# Designing a minibinder against Csm2

Target, the CRISPR system Cms protein Csm2 from Bacillaceae: MMSEKFGKIYFNNRDISIKSADGYMYKVQKKELLNITLSNKEKVYFTPLKNRKDFFATNIYSELAKYFKDHVLILEKCDYDKFCNQTLEYAKRLKAGKVTTSMIRKVYDQINRAKSISEIKRLRPQFAYIAGRNPDNTVRELMHILDYLAKQADLQSNTHLENIKQFMEAVVAYLKFVGDKDN

Starting binder, 92 residues: SSLTPAERAAQVKAEIARARRMLKEQIRFVREDFEEDMREAERKAARGEEDEEDEGLTLEQKKAKLRRNFKNFVKILHKWFRRTVAKLLALL

Predicted complex (target, then binder):
Amino acid sequence: MMSEKFGKIYFNNRDISIKSADGYMYKVQKKELLNITLSNKEKVYFTPLKNRKDFFATNIYSELAKYFKDHVLILEKCDYDKFCNQTLEYAKRLKAGKVTTSMIRKVYDQINRAKSISEIKRLRPQFAYIAGRNPDNTVRELMHILDYLAKQADLQSNTHLENIKQFMEAVVAYLKFVGDKDN
Amino acid sequence: SSLTPAERAAQVKAEIARARRMLKEQIRFVREDFEEDMREAERKAARGEEDEEDEGLTLEQKKAKLRRNFKNFVKILHKWFRRTVAKLLALL
Repeated sequence: MMSEKFGKIYFNNRDISIKSADGYMYKVQKKELLNITLSNKEKVYFTPLKNRKDFFATNIYSELAKYFKDHVLILEKCDYDKFCNQTLEYAKRLKAGKVTTSMIRKVYDQINRAKSISEIKRLRPQFAYIAGRNPDNTVRELMHILDYLAKQADLQSNTHLENIKQFMEAVVAYLKFVGDKDN
Repeated sequence: SSLTPAERAAQVKAEIARARRMLKEQIRFVREDFEEDMREAERKAARGEEDEEDEGLTLEQKKAKLRRNFKNFVKILHKWFRRTVAKLLALL
């Protein structure tokens, strides 16, 4: 399995590609973008997939998603104003992808009721279910973030538990805010 | 660890009980979604709408697909639960 890379995505006529920081070009199939809306030249993260003569990009996700993957578990050490600003921007992305508060309410409620990281890890099948049920919706990116956080969290850390809950609370709050603002 | 064998057994038993409650909730969540998907399939058929993914399928074929997907995911949830119980019992 090739390690994760980053680059800029380009939409040229009928072709979609990523110019990686490693200097190579990776082909992007349309199916890899079903669950995310990206702008031309946007920075993205991806997993290389080697075909015999061609390289493809898979598991493509946004710079915002990367921010949360890197910072949520250590949220108590992060600049909280930056976290709020990034969460507002992510809520705008979710709304543009037609994600609503009601679509994520059940998983938010399950996370909020969890009493340990062990219980958060037990929600990973639910994250996969929600992602699989919504293949052309940006909620799939959110489920990817949650699955990653659940995998990385320390079983004994109440801090990780509270940080994951705070992340979801902020996402729901800002998603409601940006939805209400457009009315 | 500082737990006596009896305390460890009680902790494992409580954790299995919580895992079982979570399984029931996860199944209910998925069942509620399945039932809504069935109703939506019926509403689309009544309006004459056709999904690109389901083009050419009868209403009953679409329903059969939904039932199959639901049953398969419930099986996945039970497999995950059995693994959780096995891990917890191994602590004894």

The site on Csm2 was mostly helical. It combined basic residues (K106, R113, K115, R122, R133), the acidic E119, and packing surfaces at L123, P125 and Y129. Binder helix 1 supplied salt bridges, packed through M22, F29 and V30, and hydrogen-bonded to the target backbone through Q26. Helix 2 added packing through F73, W80 and T84.

All structures and binding effects here were computed, and none was measured. Each design was made from the best one so far, called the baseline, and compared with it. Swaps always refer to binder residues.

## Helix 2 and the loop

With F73I, predicted affinity went up. The isoleucine on helix 2 lay against target P125 and Y129, as the phenylalanine had. Elsewhere, binder R18 gained a hydrogen bond to the backbone of target R113 and contact with E119, and binder Q26 reached target L123, while binder D33 let go of Y129. The smaller side chain may have let the helices settle differently. F73I entered the baseline.

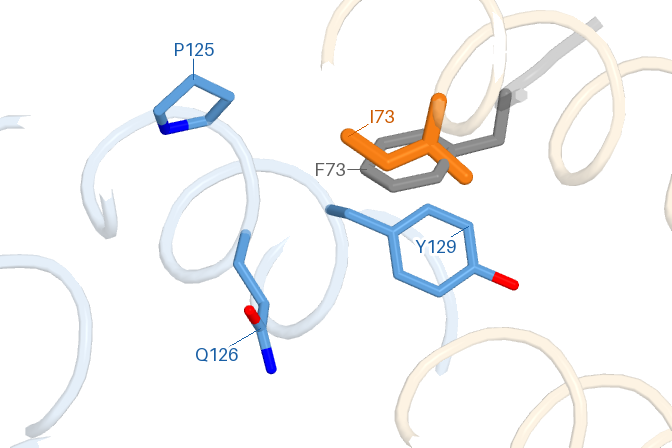
F73I beside target P125, Q126 and Y129, with the old side chain gray, the new one orange and target residues blue. Only one of the repeated predictions is pictured each time, with dashes for its possible hydrogen bonds; the text counts only contacts that most of the models share.

Carrying D51R, the binder was predicted to attach more firmly. The loop aspartate had sat near target D136, whereas arginine rested against target P135. An encounter between binder R28 and target R113 also disappeared. Relief of like-charge repulsion was a plausible reason for the gain, and the swap was kept.

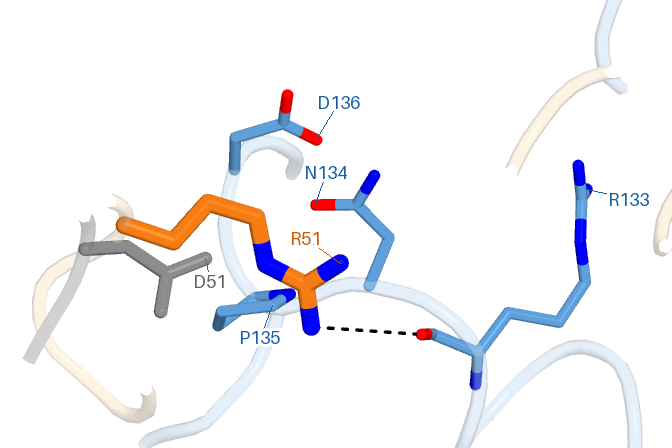
D51R beside target R133, N134, P135 and D136.

## Around target E119 and R122

The design with M22Q and W80L outperformed the baseline in modelled binding. On helix 1, methionine had packed against target E119, R122 and L123. Glutamine still touched E119 and added hydrogen bonds to its backbone and to R122, a reasonable role for an amide between charged neighbours. On helix 2, leucine preserved the tryptophan's contacts with target R122 and P125. Neither swap could be credited alone, and both were carried forward.

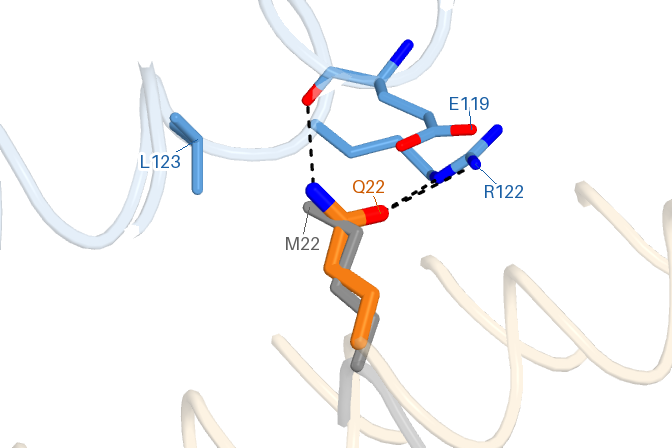
M22Q beside target E119, R122 and L123.

## The loop and the flanks of both helices

With E55A, predicted affinity stayed about level. Neither side chain made a lasting target contact from this loop position, so the charge seemed to matter little. The baseline was unchanged.

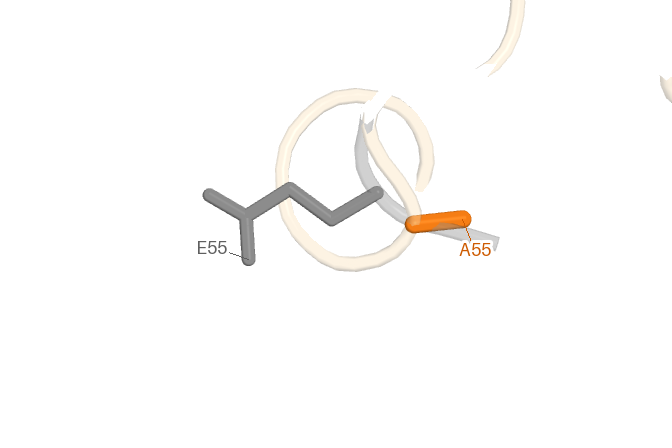
E55A, with no target residue near enough to be drawn.

Carrying E25D and I76G, the binder was expected to hold less firmly. The shorter acid on helix 1 retained the salt bridge to target R113, but glycine on helix 2 gave up the packing against target P125. Binder R28 also came near the like-charged R113 again. Lost packing and glycine's low helix propensity could explain the decline, although the swaps were not separated. Neither was kept.

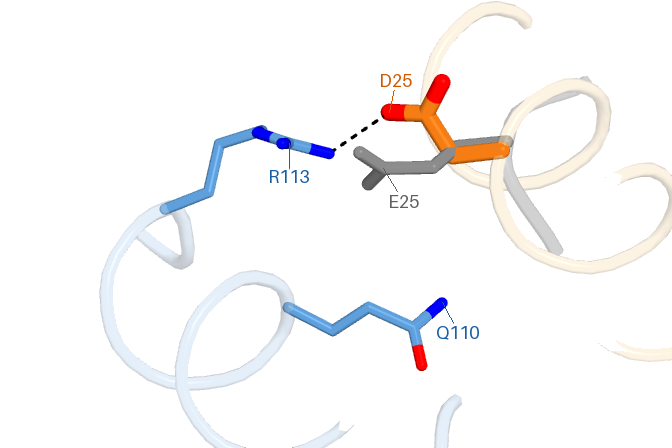
E25D beside target Q110 and R113.

## The middle of helix 1

The V30I design roughly matched the baseline in computed binding. Both side chains nestled against target Q126 and Y129. New contacts from binder Q26 to target Q126 and from binder L77 to target P125 brought no clear benefit, so valine stayed.

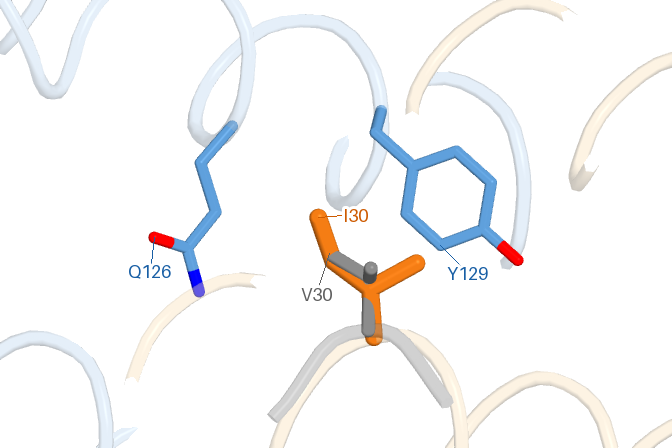
V30I beside target Q126 and Y129.

With Q26Y, predicted affinity fell sharply. Glutamine had hydrogen-bonded to the backbone of target R122 while touching L123. Tyrosine packed against target Q110 and L123 but lost that bond. Binder R18 also lost its backbone hydrogen bond, and binder V30 and E53 lost contact with target Q126 and P135, respectively. The bulky ring appeared to disturb the wider fit and was dropped.

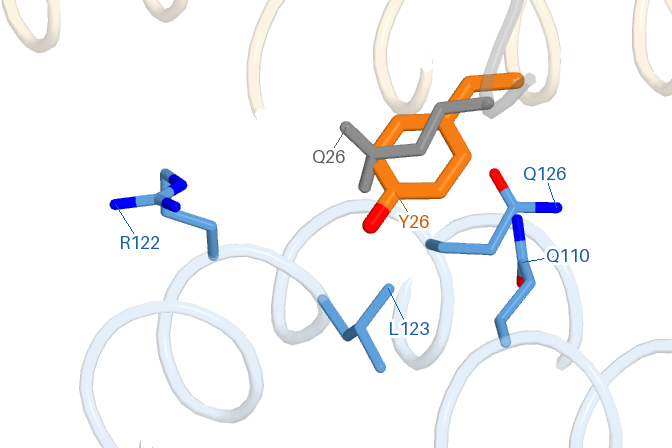
Q26Y beside target Q110, R122, L123 and Q126.

Carrying F29D, the binder was predicted to attach about as firmly as before. Phenylalanine had leaned on target K106 and Q110, while aspartate touched K106 and hydrogen-bonded to Q110. A polar contact apparently could stand in for the ring on this polar patch. The baseline retained F29.

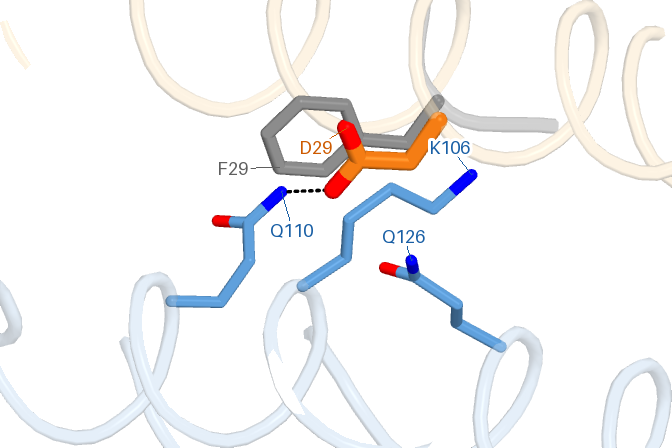
F29D beside target K106, Q110 and Q126.

The Q22R design fell far short of the baseline in modelled binding. Arginine formed a salt bridge with target E119 but gave up glutamine's hydrogen bonds to the E119 backbone and R122. Further along, binder F29 shifted from target Q110 to V107 and I130, binder V30 left target Q126, and binder D33 lost its salt bridge to target K106. The new charge pair seemed a poor exchange for the amide's fit, and Q22 stayed.

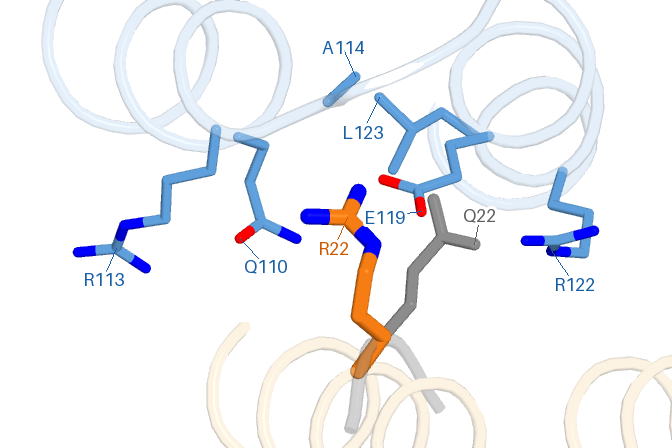
Q22R beside target Q110, R113, A114, E119, R122 and L123.

## Along the helical binding face

With R18F and F29E, predicted affinity dropped steeply. Binder R18 had bonded to the backbone of target R113, lain against K115 and paired with E119, whereas phenylalanine merely touched E119. Glutamate at 29 kept the packing against target K106 and Q110 and added hydrogen bonds to Q110 and Q126. Since F29D had been tolerated, losing R18 was the likelier cause, though this remained an inference. Both swaps were discarded.

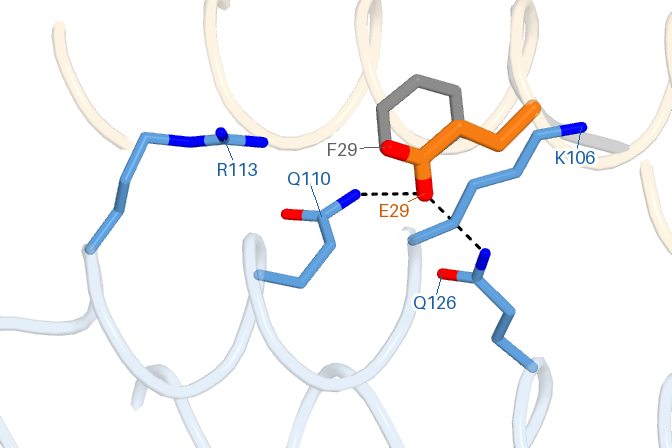
F29E beside target K106, Q110, R113 and Q126.

Carrying Q26D and F29E, the binder was expected to attach far less firmly. In the baseline, Q26 had met the backbone of target R122 and touched L123, while F29 covered target K106 and Q110. The variant could not be placed reliably on the target, so there were no new contacts to explain the loss. It was set aside.

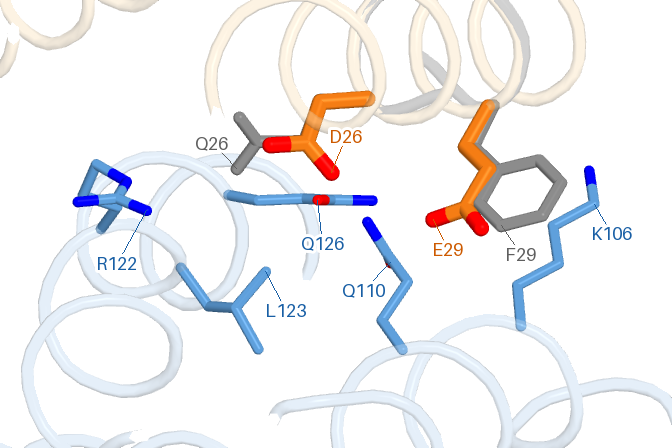
Q26D and F29E laid onto the earlier design's pose, beside target K106, Q110, R122, L123 and Q126.

The design with A19E and N69W greatly underperformed the baseline in computed binding. A19 on helix 1 had only grazed target R122, as N69 on helix 2 had grazed target Y129. No trustworthy binding arrangement emerged for the variant. Either larger side chain might have crowded the interface, but the cause was unresolved, and neither was adopted.

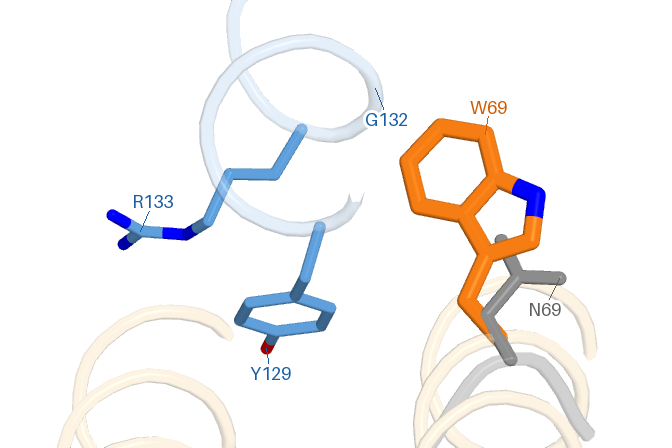
N69W beside target Y129, G132 and R133.

## Beside target K106

With E32W, predicted affinity went down. Glutamate on helix 1 had both touched target K106 and paired with its charge. Tryptophan spread over target S102, M103 and K106 without a salt bridge, and binder D33 lost its own bridge to K106. Binder E25 and F29 gained packing, while V30 lost some. Charge pairing seemed more valuable here than extra surface, and E32 stayed.

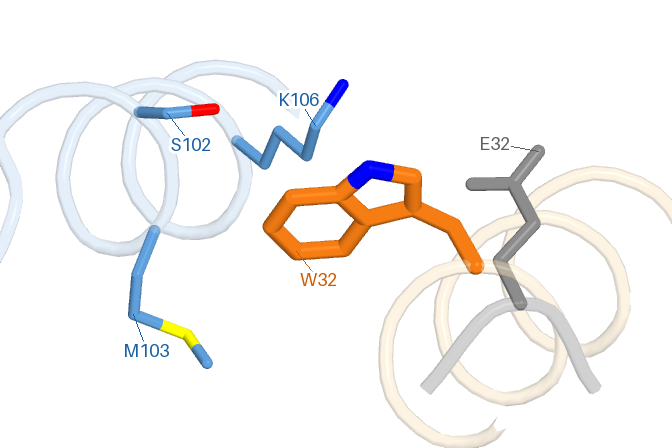
E32W beside target S102, M103 and K106.

## Facing target E119 to L123

Carrying Q26D alone, the binder was predicted to hold far less firmly. It again lacked a reliable placement, so this swap was enough to cause a large loss without F29E. Aspartate is shorter than glutamine and has no side-chain hydrogen-bond donor, so it probably could not maintain the bond to the backbone of target R122. Q26 was retained.

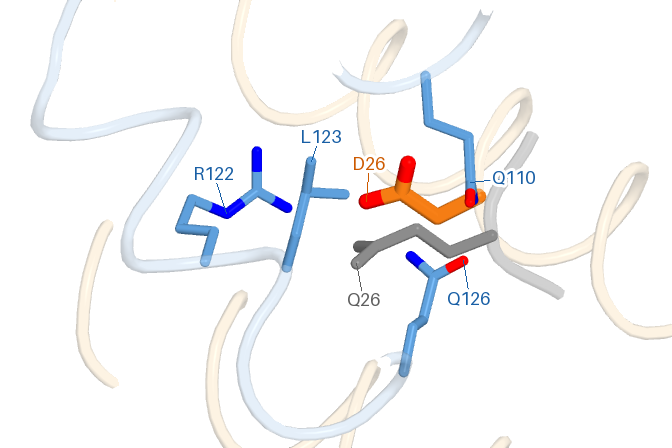
Q26D beside target Q110, R122, L123 and Q126.

The A19Q design trailed the baseline by a wide margin in modelled binding. Where alanine had scarcely reached target R122, glutamine hydrogen-bonded to both E119 and R122. However, binder Q22 lost its bonds to those same residues, and binder R18 lost its bond to the backbone of target R113. The new amide appeared to compete with a better-placed neighbour, so alanine stayed.

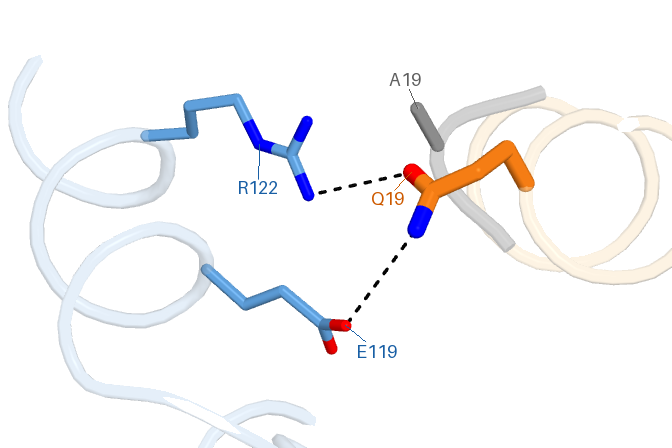
A19Q beside target E119 and R122.

With Q22H, predicted affinity declined steeply. Histidine only brushed target E119 and made neither of glutamine's hydrogen bonds, while binder T84 lost contact with target R122. The rigid ring probably could not position its polar atoms as the flexible amide had. The swap was not kept.

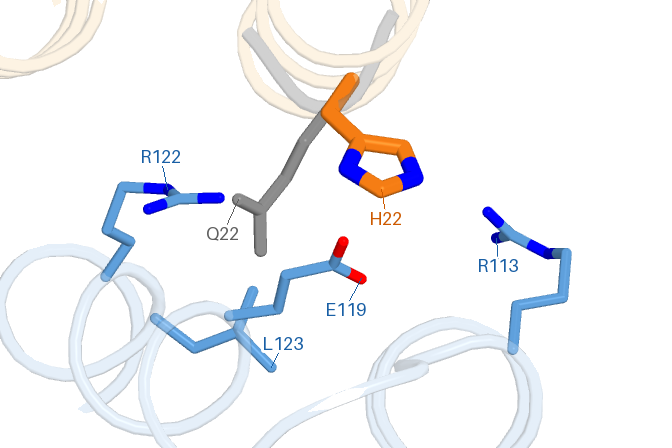
Q22H beside target R113, E119, R122 and L123.

## The whole interface

The best design carried M22Q, D51R, F73I and W80L. Its predicted binding was far better than that of the starting binder, and its interface was modelled with confidence.

Final binder: SSLTPAERAAQVKAEIARARRQLKEQIRFVREDFEEDMREAERKAARGEEREEDEGLTLEQKKAKLRRNFKNIVKILHKLFRRTVAKLLALL

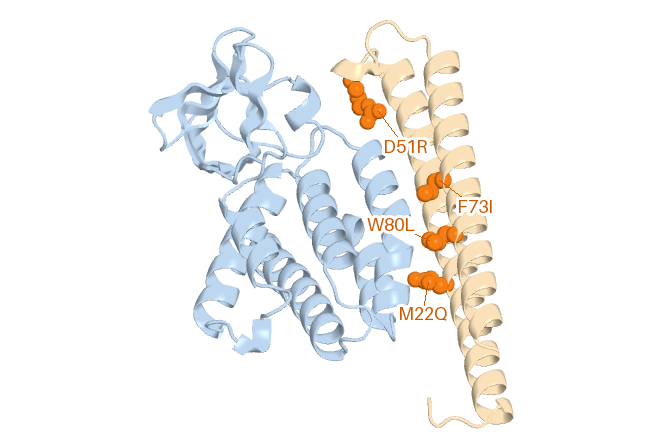
The final complex, with the target pale blue, the binder pale orange and side chains that differ from the start as orange spheres.

The predictions favored a helix 1 that hydrogen-bonded to the target backbone, with binder R18 reaching target R113, Q22 reaching E119, and Q26 reaching R122. Glutamine was the preferred side chain at 22 and 26, with a small alanine at 19 leaving room. Acids matched the target's basic residues: binder E25 with R113, E32 and D33 with K106, and D33 and D37 with R133. Binder position 29 accepted phenylalanine or aspartate, and position 30 accepted valine or isoleucine.

On helix 2, the favored design placed aliphatic I73, I76 and L80 around target P125, with T84 against target R122. In the loop, arginine was preferred to aspartate at 51, near target D136, while binder E52 paired with target K30 and E53 lay against target P135.

The predictions argued against arginine or histidine at binder position 22, tyrosine or aspartate at 26, glutamine at 19, and tryptophan at 32. Paired swaps also cast doubt on removing R18 or I76. New contacts were best avoided when they came at the cost of the backbone hydrogen bonds or the salt bridges to target K106.